An arginine on a β-strand of the target, a CopY family transcriptional regulator from Oscillospiraceae, offers a binder both a positive charge and a long stem to lie against. The surrounding site takes in neighbouring strands, helices and the N-terminal tail.

The target sequence, possibly a single domain, is: MAYIPLTKSEEKLMQFLWEQGKPLSASEIQALWKDNAWTKSYTRDIIRSLEEKGAIEFYNLERTGKNYGRRFRTVLTREEYFSQLAMRNGVTVTKMFQVETFAMVEKGNKQEMDDLIRELEGMIEEYRARDDDAE

The starting antibody Fv is: VH: EVQLQESGPGLAKPSQTLSLTCSVTGSSDINVLWNWIRKFPGNKLEYMGYIDGAGYTAYNPSLKSQISITRDTSKNHYYLQLNSVTTEDTATYYCARATAENRYFDVWGTGTTVTVSS VL: DIVLTQSPASLPVSLGQRATISCRASKSFFSGSRTGMHWYQQKPGQPPKPLIYLASNLVSGVPARFSGSGSGTDFTLNIHPVEEEDAATYYCQHKFGYLRTFGGGTKLEIK

This is the structural model for those sequences.
Amino acid sequence: MAYIPLTKSEEKLMQFLWEQGKPLSASEIQALWKDNAWTKSYTRDIIRSLEEKGAIEFYNLERTGKNYGRRFRTVLTREEYFSQLAMRNGVTVTKMFQVETFAMVEKGNKQEMDDLIRELEGMIEEYRARDDDAE
Amino acid sequence: EVQLQESGPGLAKPSQTLSLTCSVTGSSDINVLWNWIRKFPGNKLEYMGYIDGAGYTAYNPSLKSQISITRDTSKNHYYLQLNSVTTEDTATYYCARATAENRYFDVWGTGTTVTVSS
Amino acid sequence: DIVLTQSPASLPVSLGQRATISCRASKSFFSGSRTGMHWYQQKPGQPPKPLIYLASNLVSGVPARFSGSGSGTDFTLNIHPVEEEDAATYYCQHKFGYLRTFGGGTKLEIK
């Protein structure tokens, strides 16, 4: 998985986009993000940077009277971003998994643990299929 | 039914500006991208760039200093301009539509071949 | 920048057999991506024709003997059984951000 470093402003915009969960234009971001002091021009600069990094992509046009604004949707998920950040800082998926499963056992969440095991079995099967195709 | 057709000079000399037209017939959604792709004599394909329904463009970084994509919406025409061509720009040039949802090139023009030689 | 490496460059195959074409990306695609691997067929004198989109989805009108698979960096186009009309050059293509990149092509020849 490729690492995508984000600046503080880029991460802040990604957090907002993940929270909204739908494609947005710079104008729509300005209207919805009431706490943000960014100019529209600065917002467009951050959008451009995120698009160049592959973290977001153009989705469709928004009609704004006689004009059209460009809407963008997220490509990089919150889980992918923070997972890559954790691994870069020496936190492995295995260690994070151990922490989460220990918490489940302490709480007595047997059904949740059984569901997780089933999902992991599916992921292992998928991984093994890729190894078989490597020949 | 959407149809695309490229036209161009067929022959160009080094250092000239290459100008190509993509003529589009049939109605189309404004939420698609109009792309240019070229195929070199060795059968390699190179993506060149697009223009969208709002007129916004994006270009392959390797061509950024040479390329310009424009449109005339009244004619439903899309134009490719490539500055300062060399013999390495000899190719068959295609225009193609990309859908917003699936991002693949679903409709292609028939292509126009341009030879750049002295 | 993503580089797509197709193999083999040339693939001779007998009628009725299976043809397997590989495309390897230099970077992995994100799981939330609308980007993916697309496959095109191009016959001499014709423009490319889409076959498979988003790794495994068959374009409408394409015969079921074409199939695609793969994820991450490794993608495969399969043709089974190969028919005479399948002699063509096949290209993989990805999208990352606004940039699109093609593989080098695989020429399928009928023995």

H: and L: mark heavy- and light-chain residues, numbered sequentially along each chain, and target residues have no prefix. Every structure and outcome here is a computed prediction, with nothing measured in a lab. Each design is built on and compared with the best so far, called the working design.

## Design 1: L:K95H

L:K95, in CDR-L3, forms a salt bridge with E57. With histidine there, the modelled interaction is essentially unchanged, and the mutation is not kept. L:H95 only grazes E57, but L:R34 now pairs with that glutamate, which may compensate.

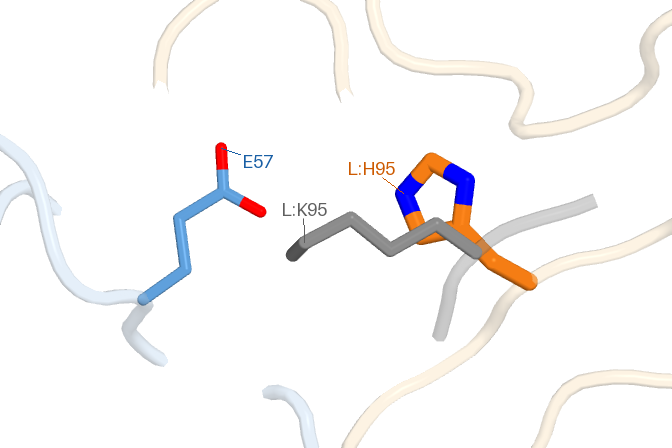
L:K95H beside E57, with the old side chain gray, the new one orange and target residues blue. Each close-up shows one of several predicted models, with close polar atoms joined by dashes; the discussion ignores those that don't recur across predictions.

## Design 2: L:S31F

In CDR-L1, L:S31 hydrogen-bonds to E80 through both side chain and backbone. Phenylalanine outperforms it in silico, giving a new working design. The backbone bond survives and the ring rests on M1 and E80. Nearby, L:S28 makes a backbone hydrogen bond with A2, and L:F29 settles against A2 and I4. Extra packing along the tail probably outweighs the lost hydroxyl.

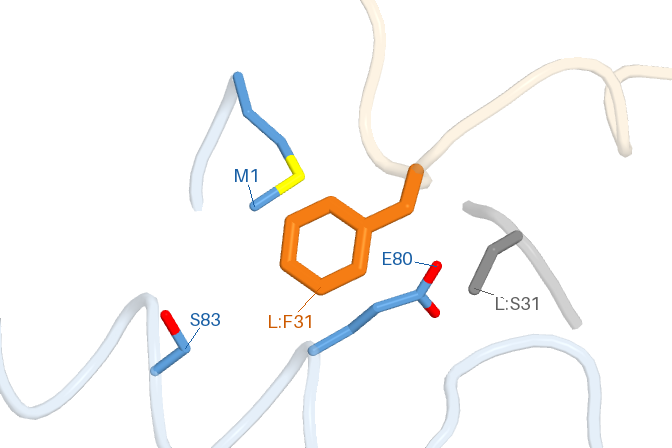
L:S31F with M1, E80 and S83, the old binder laid onto the new pose.

## Design 3: H:G55E/H:R103F

H:G55, in CDR-H2, has no stable contact, while H:R103, in CDR-H3, lies against F58 and hydrogen-bonds to the Y59 backbone. The pair brings a predicted loss and is dropped. H:E55 finds no partner, and H:F103 rests on E57 without the hydrogen bond. Losing a donor or replacing a flexible glycine could each be responsible.

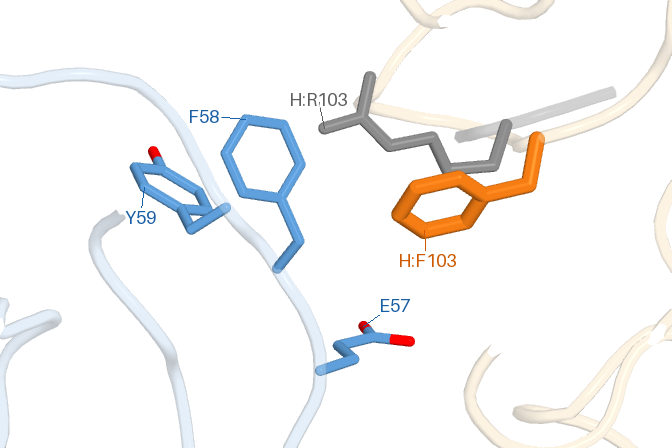
H:R103F near E57, F58 and Y59.

## Design 4: H:G53L/H:Y56D

Within CDR-H2, H:G53 brushes L61 and H:Y56 lies against R70. The modelled interaction gets weaker, so neither mutation stays. H:D56 gains a salt bridge to R70, but H:L53 adds little contact and H:A54 leaves L61. The new charge pair may not repay a lost ring or a disturbed loop.

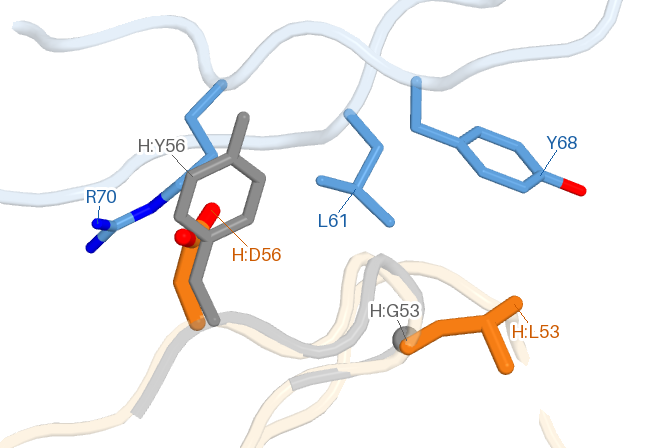
H:G53L and H:Y56D with L61, Y68 and R70.

## Design 5: L:G32T/L:Y98L

L:G32, in CDR-L1, makes no lasting contact, and L:Y98, in CDR-L3, sits against E51 and E52. Together the mutations are expected to help, and both join the working design. L:T32 skims E80, L:L98 covers the same glutamates as the tyrosine, and L:F30 shifts from V75 and L76 toward M1. Threonine may steady its loop, or leucine may fit the helix better, but the credit cannot be divided.

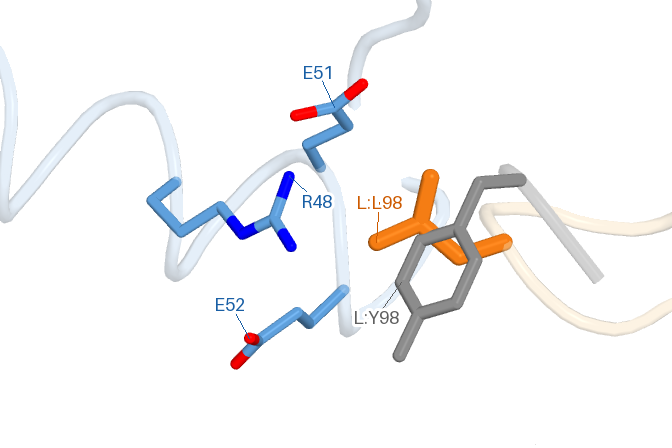
L:Y98L near R48, E51 and E52.

## Design 6: H:Y56F/L:G36Y

H:Y56 rests on R70, while L:G36, in CDR-L1, has no steady partner. This design underperforms in silico and is set aside. H:F56 reaches R48 as well as R70, and L:Y36 packs against and hydrogen-bonds to E57, though H:A54 loses L61. The added contacts do not explain the result.

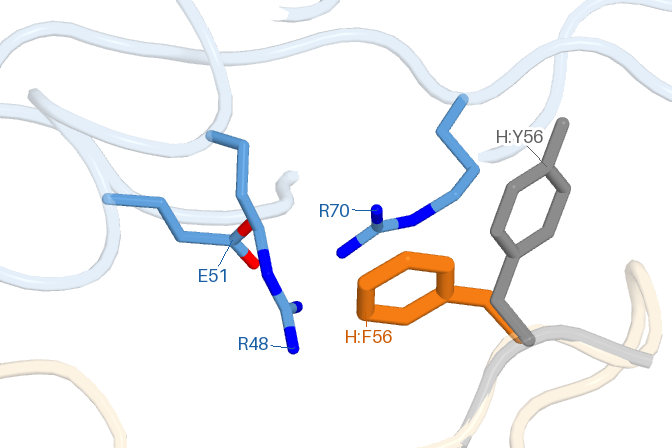
H:Y56F with R48, E51 and R70.

## Design 7: H:N31R/L:F29I

H:N31, in CDR-H1, touches N60 and hydrogen-bonds to the L61 backbone, and L:F29 covers A2 and I4. A large predicted loss rules out the pair. H:R31 only skims the strand, and L:I29 loses hold of the tail. Both ends of the interface loosen, so either mutation could be the cause.

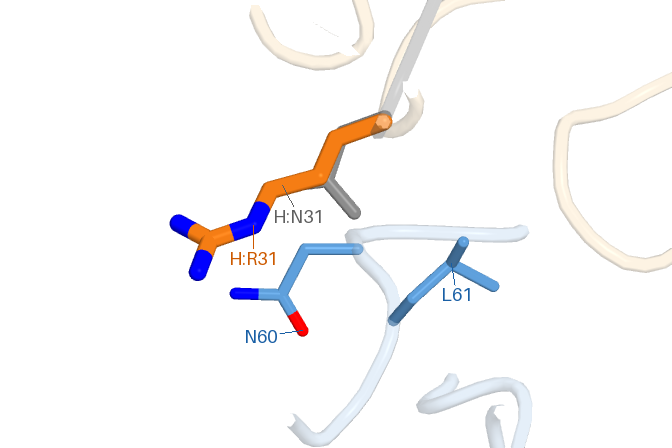
H:N31R beside N60 and L61.

## Design 8: H:Y56F

Here the tyrosine lying on R70 is mutated alone. The modelled interaction holds level, and the working design keeps tyrosine. H:F56 packs on the same arginine, so the hydroxyl seems dispensable. That points to L:G36Y, alone or in combination, as the problem in design 6.

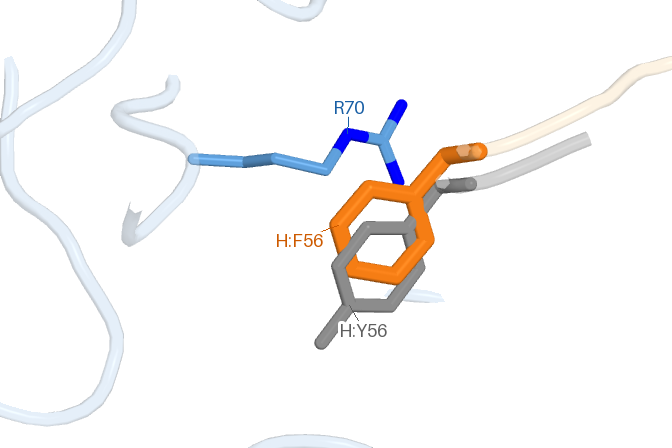
H:Y56F against R70.

## Design 9: H:R103H

In the working design, H:R103 leans on F58. Histidine makes no appreciable predicted difference and is not adopted. It contacts E57 and hydrogen-bonds to the F58 backbone, while H:A100 picks up packing on F58. Arginine therefore appears replaceable here, at least by a side chain that can still hydrogen-bond.

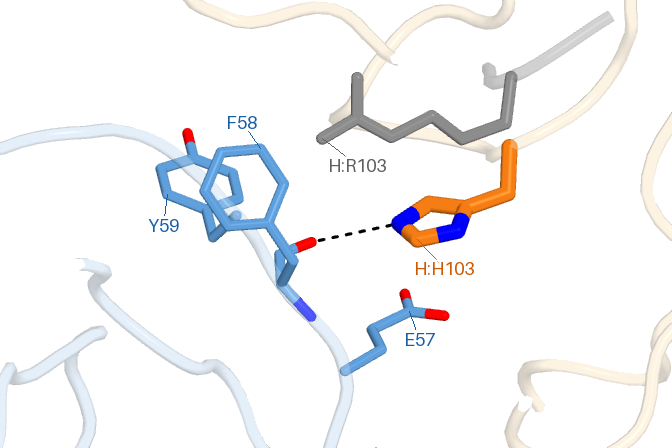
H:R103H with E57, F58 and Y59.

## Design 10: H:D52W

H:D52, in CDR-H2, forms a salt bridge with R70. Tryptophan is expected to hurt severely and is rejected. The variant cannot be placed reliably on the target, so no new contacts can be read. Removing the arginine's charge partner and inserting a bulky ring probably both contribute.

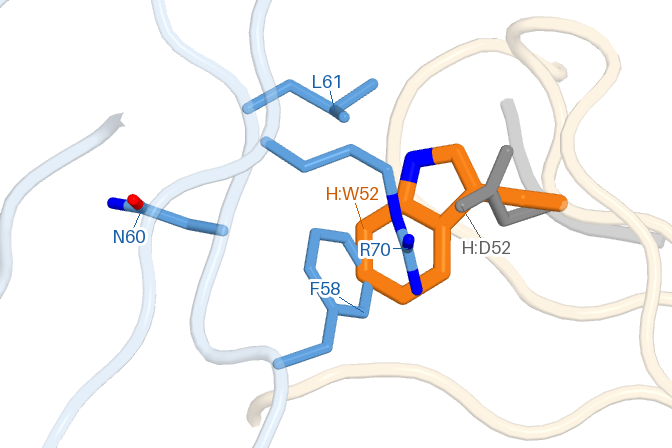
H:D52W with F58, N60, L61 and R70, the variant laid onto the earlier design's pose.

## Design 11: H:A54F/H:A58Q

On the heavy chain, H:A54 touches L61 and H:A58 just reaches R48. The modelled interaction gets much weaker, and both mutations are discarded. H:F54 spreads over L61 and Y68, while H:Q58 has no stable partner. The ring might strain CDR-H2, but the contacts give no clear explanation.

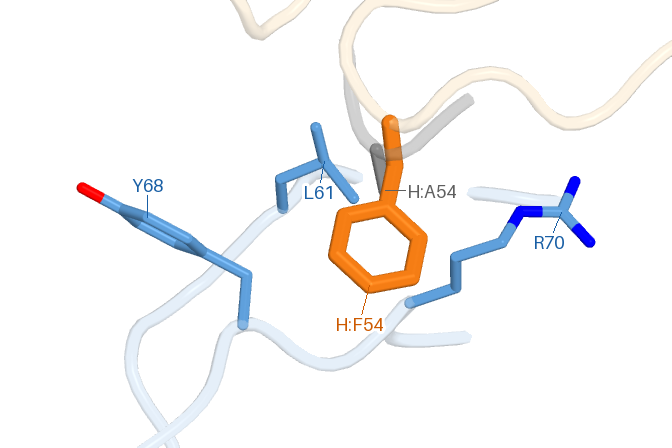
H:A54F near L61, Y68 and R70.

## Design 12: H:G53K/H:A100R

H:G53 lightly contacts L61 and Y68, and H:A100, in CDR-H3, grazes Y59. This pair underperforms badly in silico and is not carried forward. H:K53 presses on L61 and Y68, H:R100 brushes Y59 and N60, and L:F30 loses E80. Neither new charge finds an acidic partner. As in design 4, replacing H:G53 may also distort its loop.

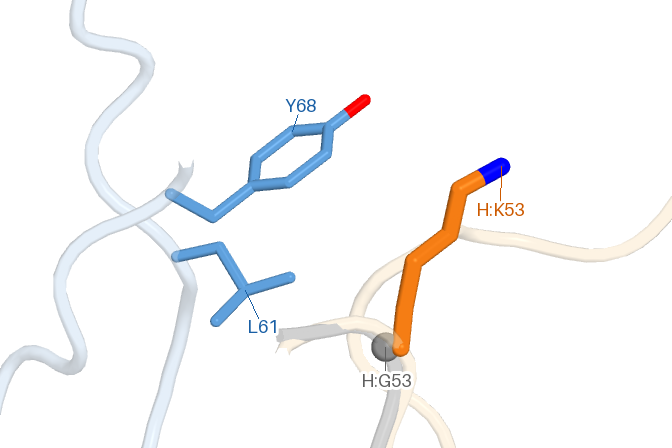
H:G53K against L61 and Y68.

## Design 13: H:A100L/L:F29Y

H:A100 has only its faint contact with Y59, and L:F29 lies on A2 and I4. The prediction stays about even, leaving the working design as it is. H:L100 reaches F58, and L:Y29 preserves the tail contacts that isoleucine lost in design 7. An aromatic ring seems to suit that spot.

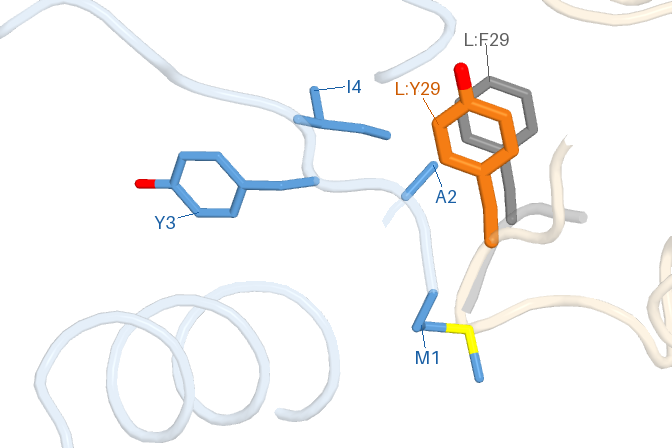
L:F29Y beside M1, A2, Y3 and I4.

## Design 14: H:N31W

H:N31 contacts N60 and bonds to the L61 backbone. Tryptophan produces a steep predicted loss, so asparagine stays. H:W31 packs on N60 and L61, but the hydrogen bond disappears and H:A54 leaves L61. Arginine also lost this bond in design 7, suggesting that a compact polar side chain fits the strand best.

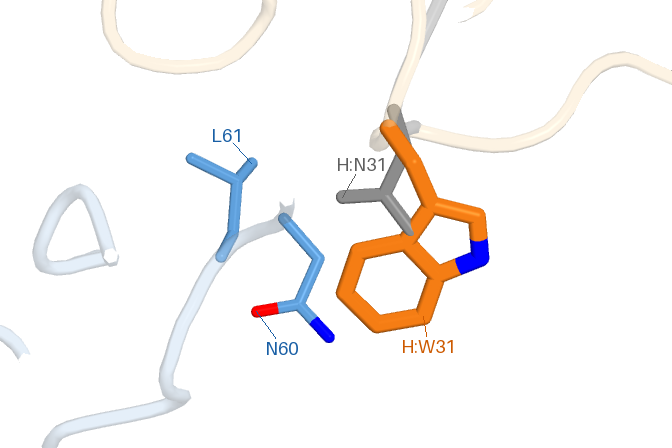
H:N31W with N60 and L61.

## Design 15: L:F31S/L:L98Y

These mutations restore two starting residues, replacing L:F31 on E80 and L:L98 on E51 and E52. The modelled interaction becomes far weaker, and the reversions are dropped. L:S31 makes a backbone hydrogen bond to E80, and L:Y98 retains only E52. Lost packing is the likely cost, consistent with design 2, and L:T32 alone does not appear to sustain the earlier gains.

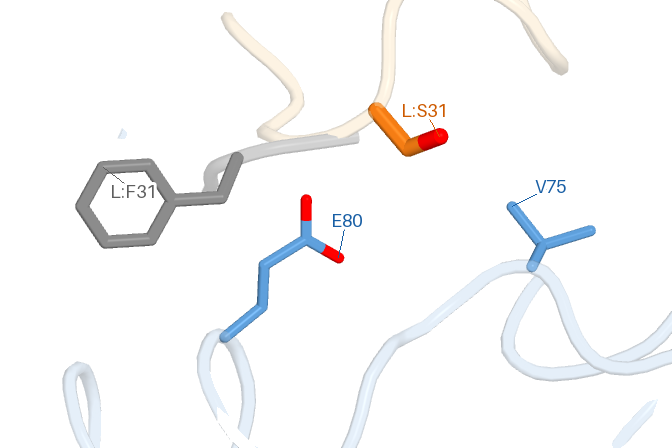
L:F31S with V75 and E80, the old binder laid onto the new pose.

## Design 16: L:F96L

L:F96, in CDR-L3, lies over G54. Leucine is expected to hurt and is not kept. It makes only glancing contact with K53 and G54. Glycine leaves the backbone exposed, and a flat ring probably covers it better than a branched chain.

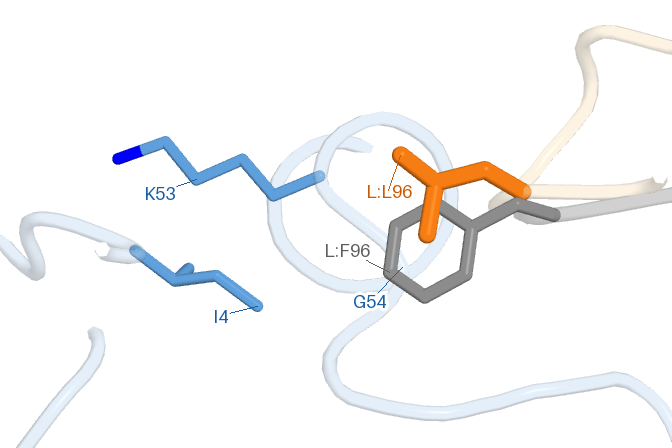
L:F96L near I4, K53 and G54.

## What the target asks of a binder

Design 5, carrying L:S31F/L:G32T/L:Y98L, is the best overall. It far outperforms the start in silico, although its predicted interface is only moderately confident.

Its sequence is: VH: EVQLQESGPGLAKPSQTLSLTCSVTGSSDINVLWNWIRKFPGNKLEYMGYIDGAGYTAYNPSLKSQISITRDTSKNHYYLQLNSVTTEDTATYYCARATAENRYFDVWGTGTTVTVSS VL: DIVLTQSPASLPVSLGQRATISCRASKSFFFTSRTGMHWYQQKPGQPPKPLIYLASNLVSGVPARFSGSGSGTDFTLNIHPVEEEDAATYYCQHKFGLLRTFGGGTKLEIK

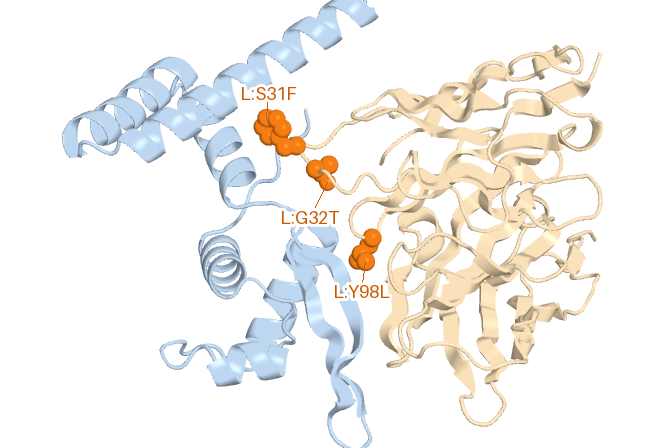
The whole final complex, with the target pale blue, the binder pale orange and side chains that differ from the start as orange spheres.

On the heavy chain, the predictions favor precise polar contacts, with H:D52 pairing with R70 and H:N31 bonding to the L61 backbone. They also favor a ring at H:56 against R70, either tyrosine or phenylalanine. H:103 accepts arginine or histidine.

On the light chain, they favor packing: aromatics at L:29 and L:31 for the tail and E80, and L:F96 over G54. L:L98 against E51 and E52 is favored alongside L:T32, though neither is tested separately against the design it came from. The L:K95 salt bridge appears replaceable.

The predictions argue most directly against tryptophan at H:31 or H:52 and leucine at L:96. Paired mutations add a less certain warning against enlarging H:G53, H:A54 or L:G36, where added bulk or new contacts accompany a weaker modelled interaction.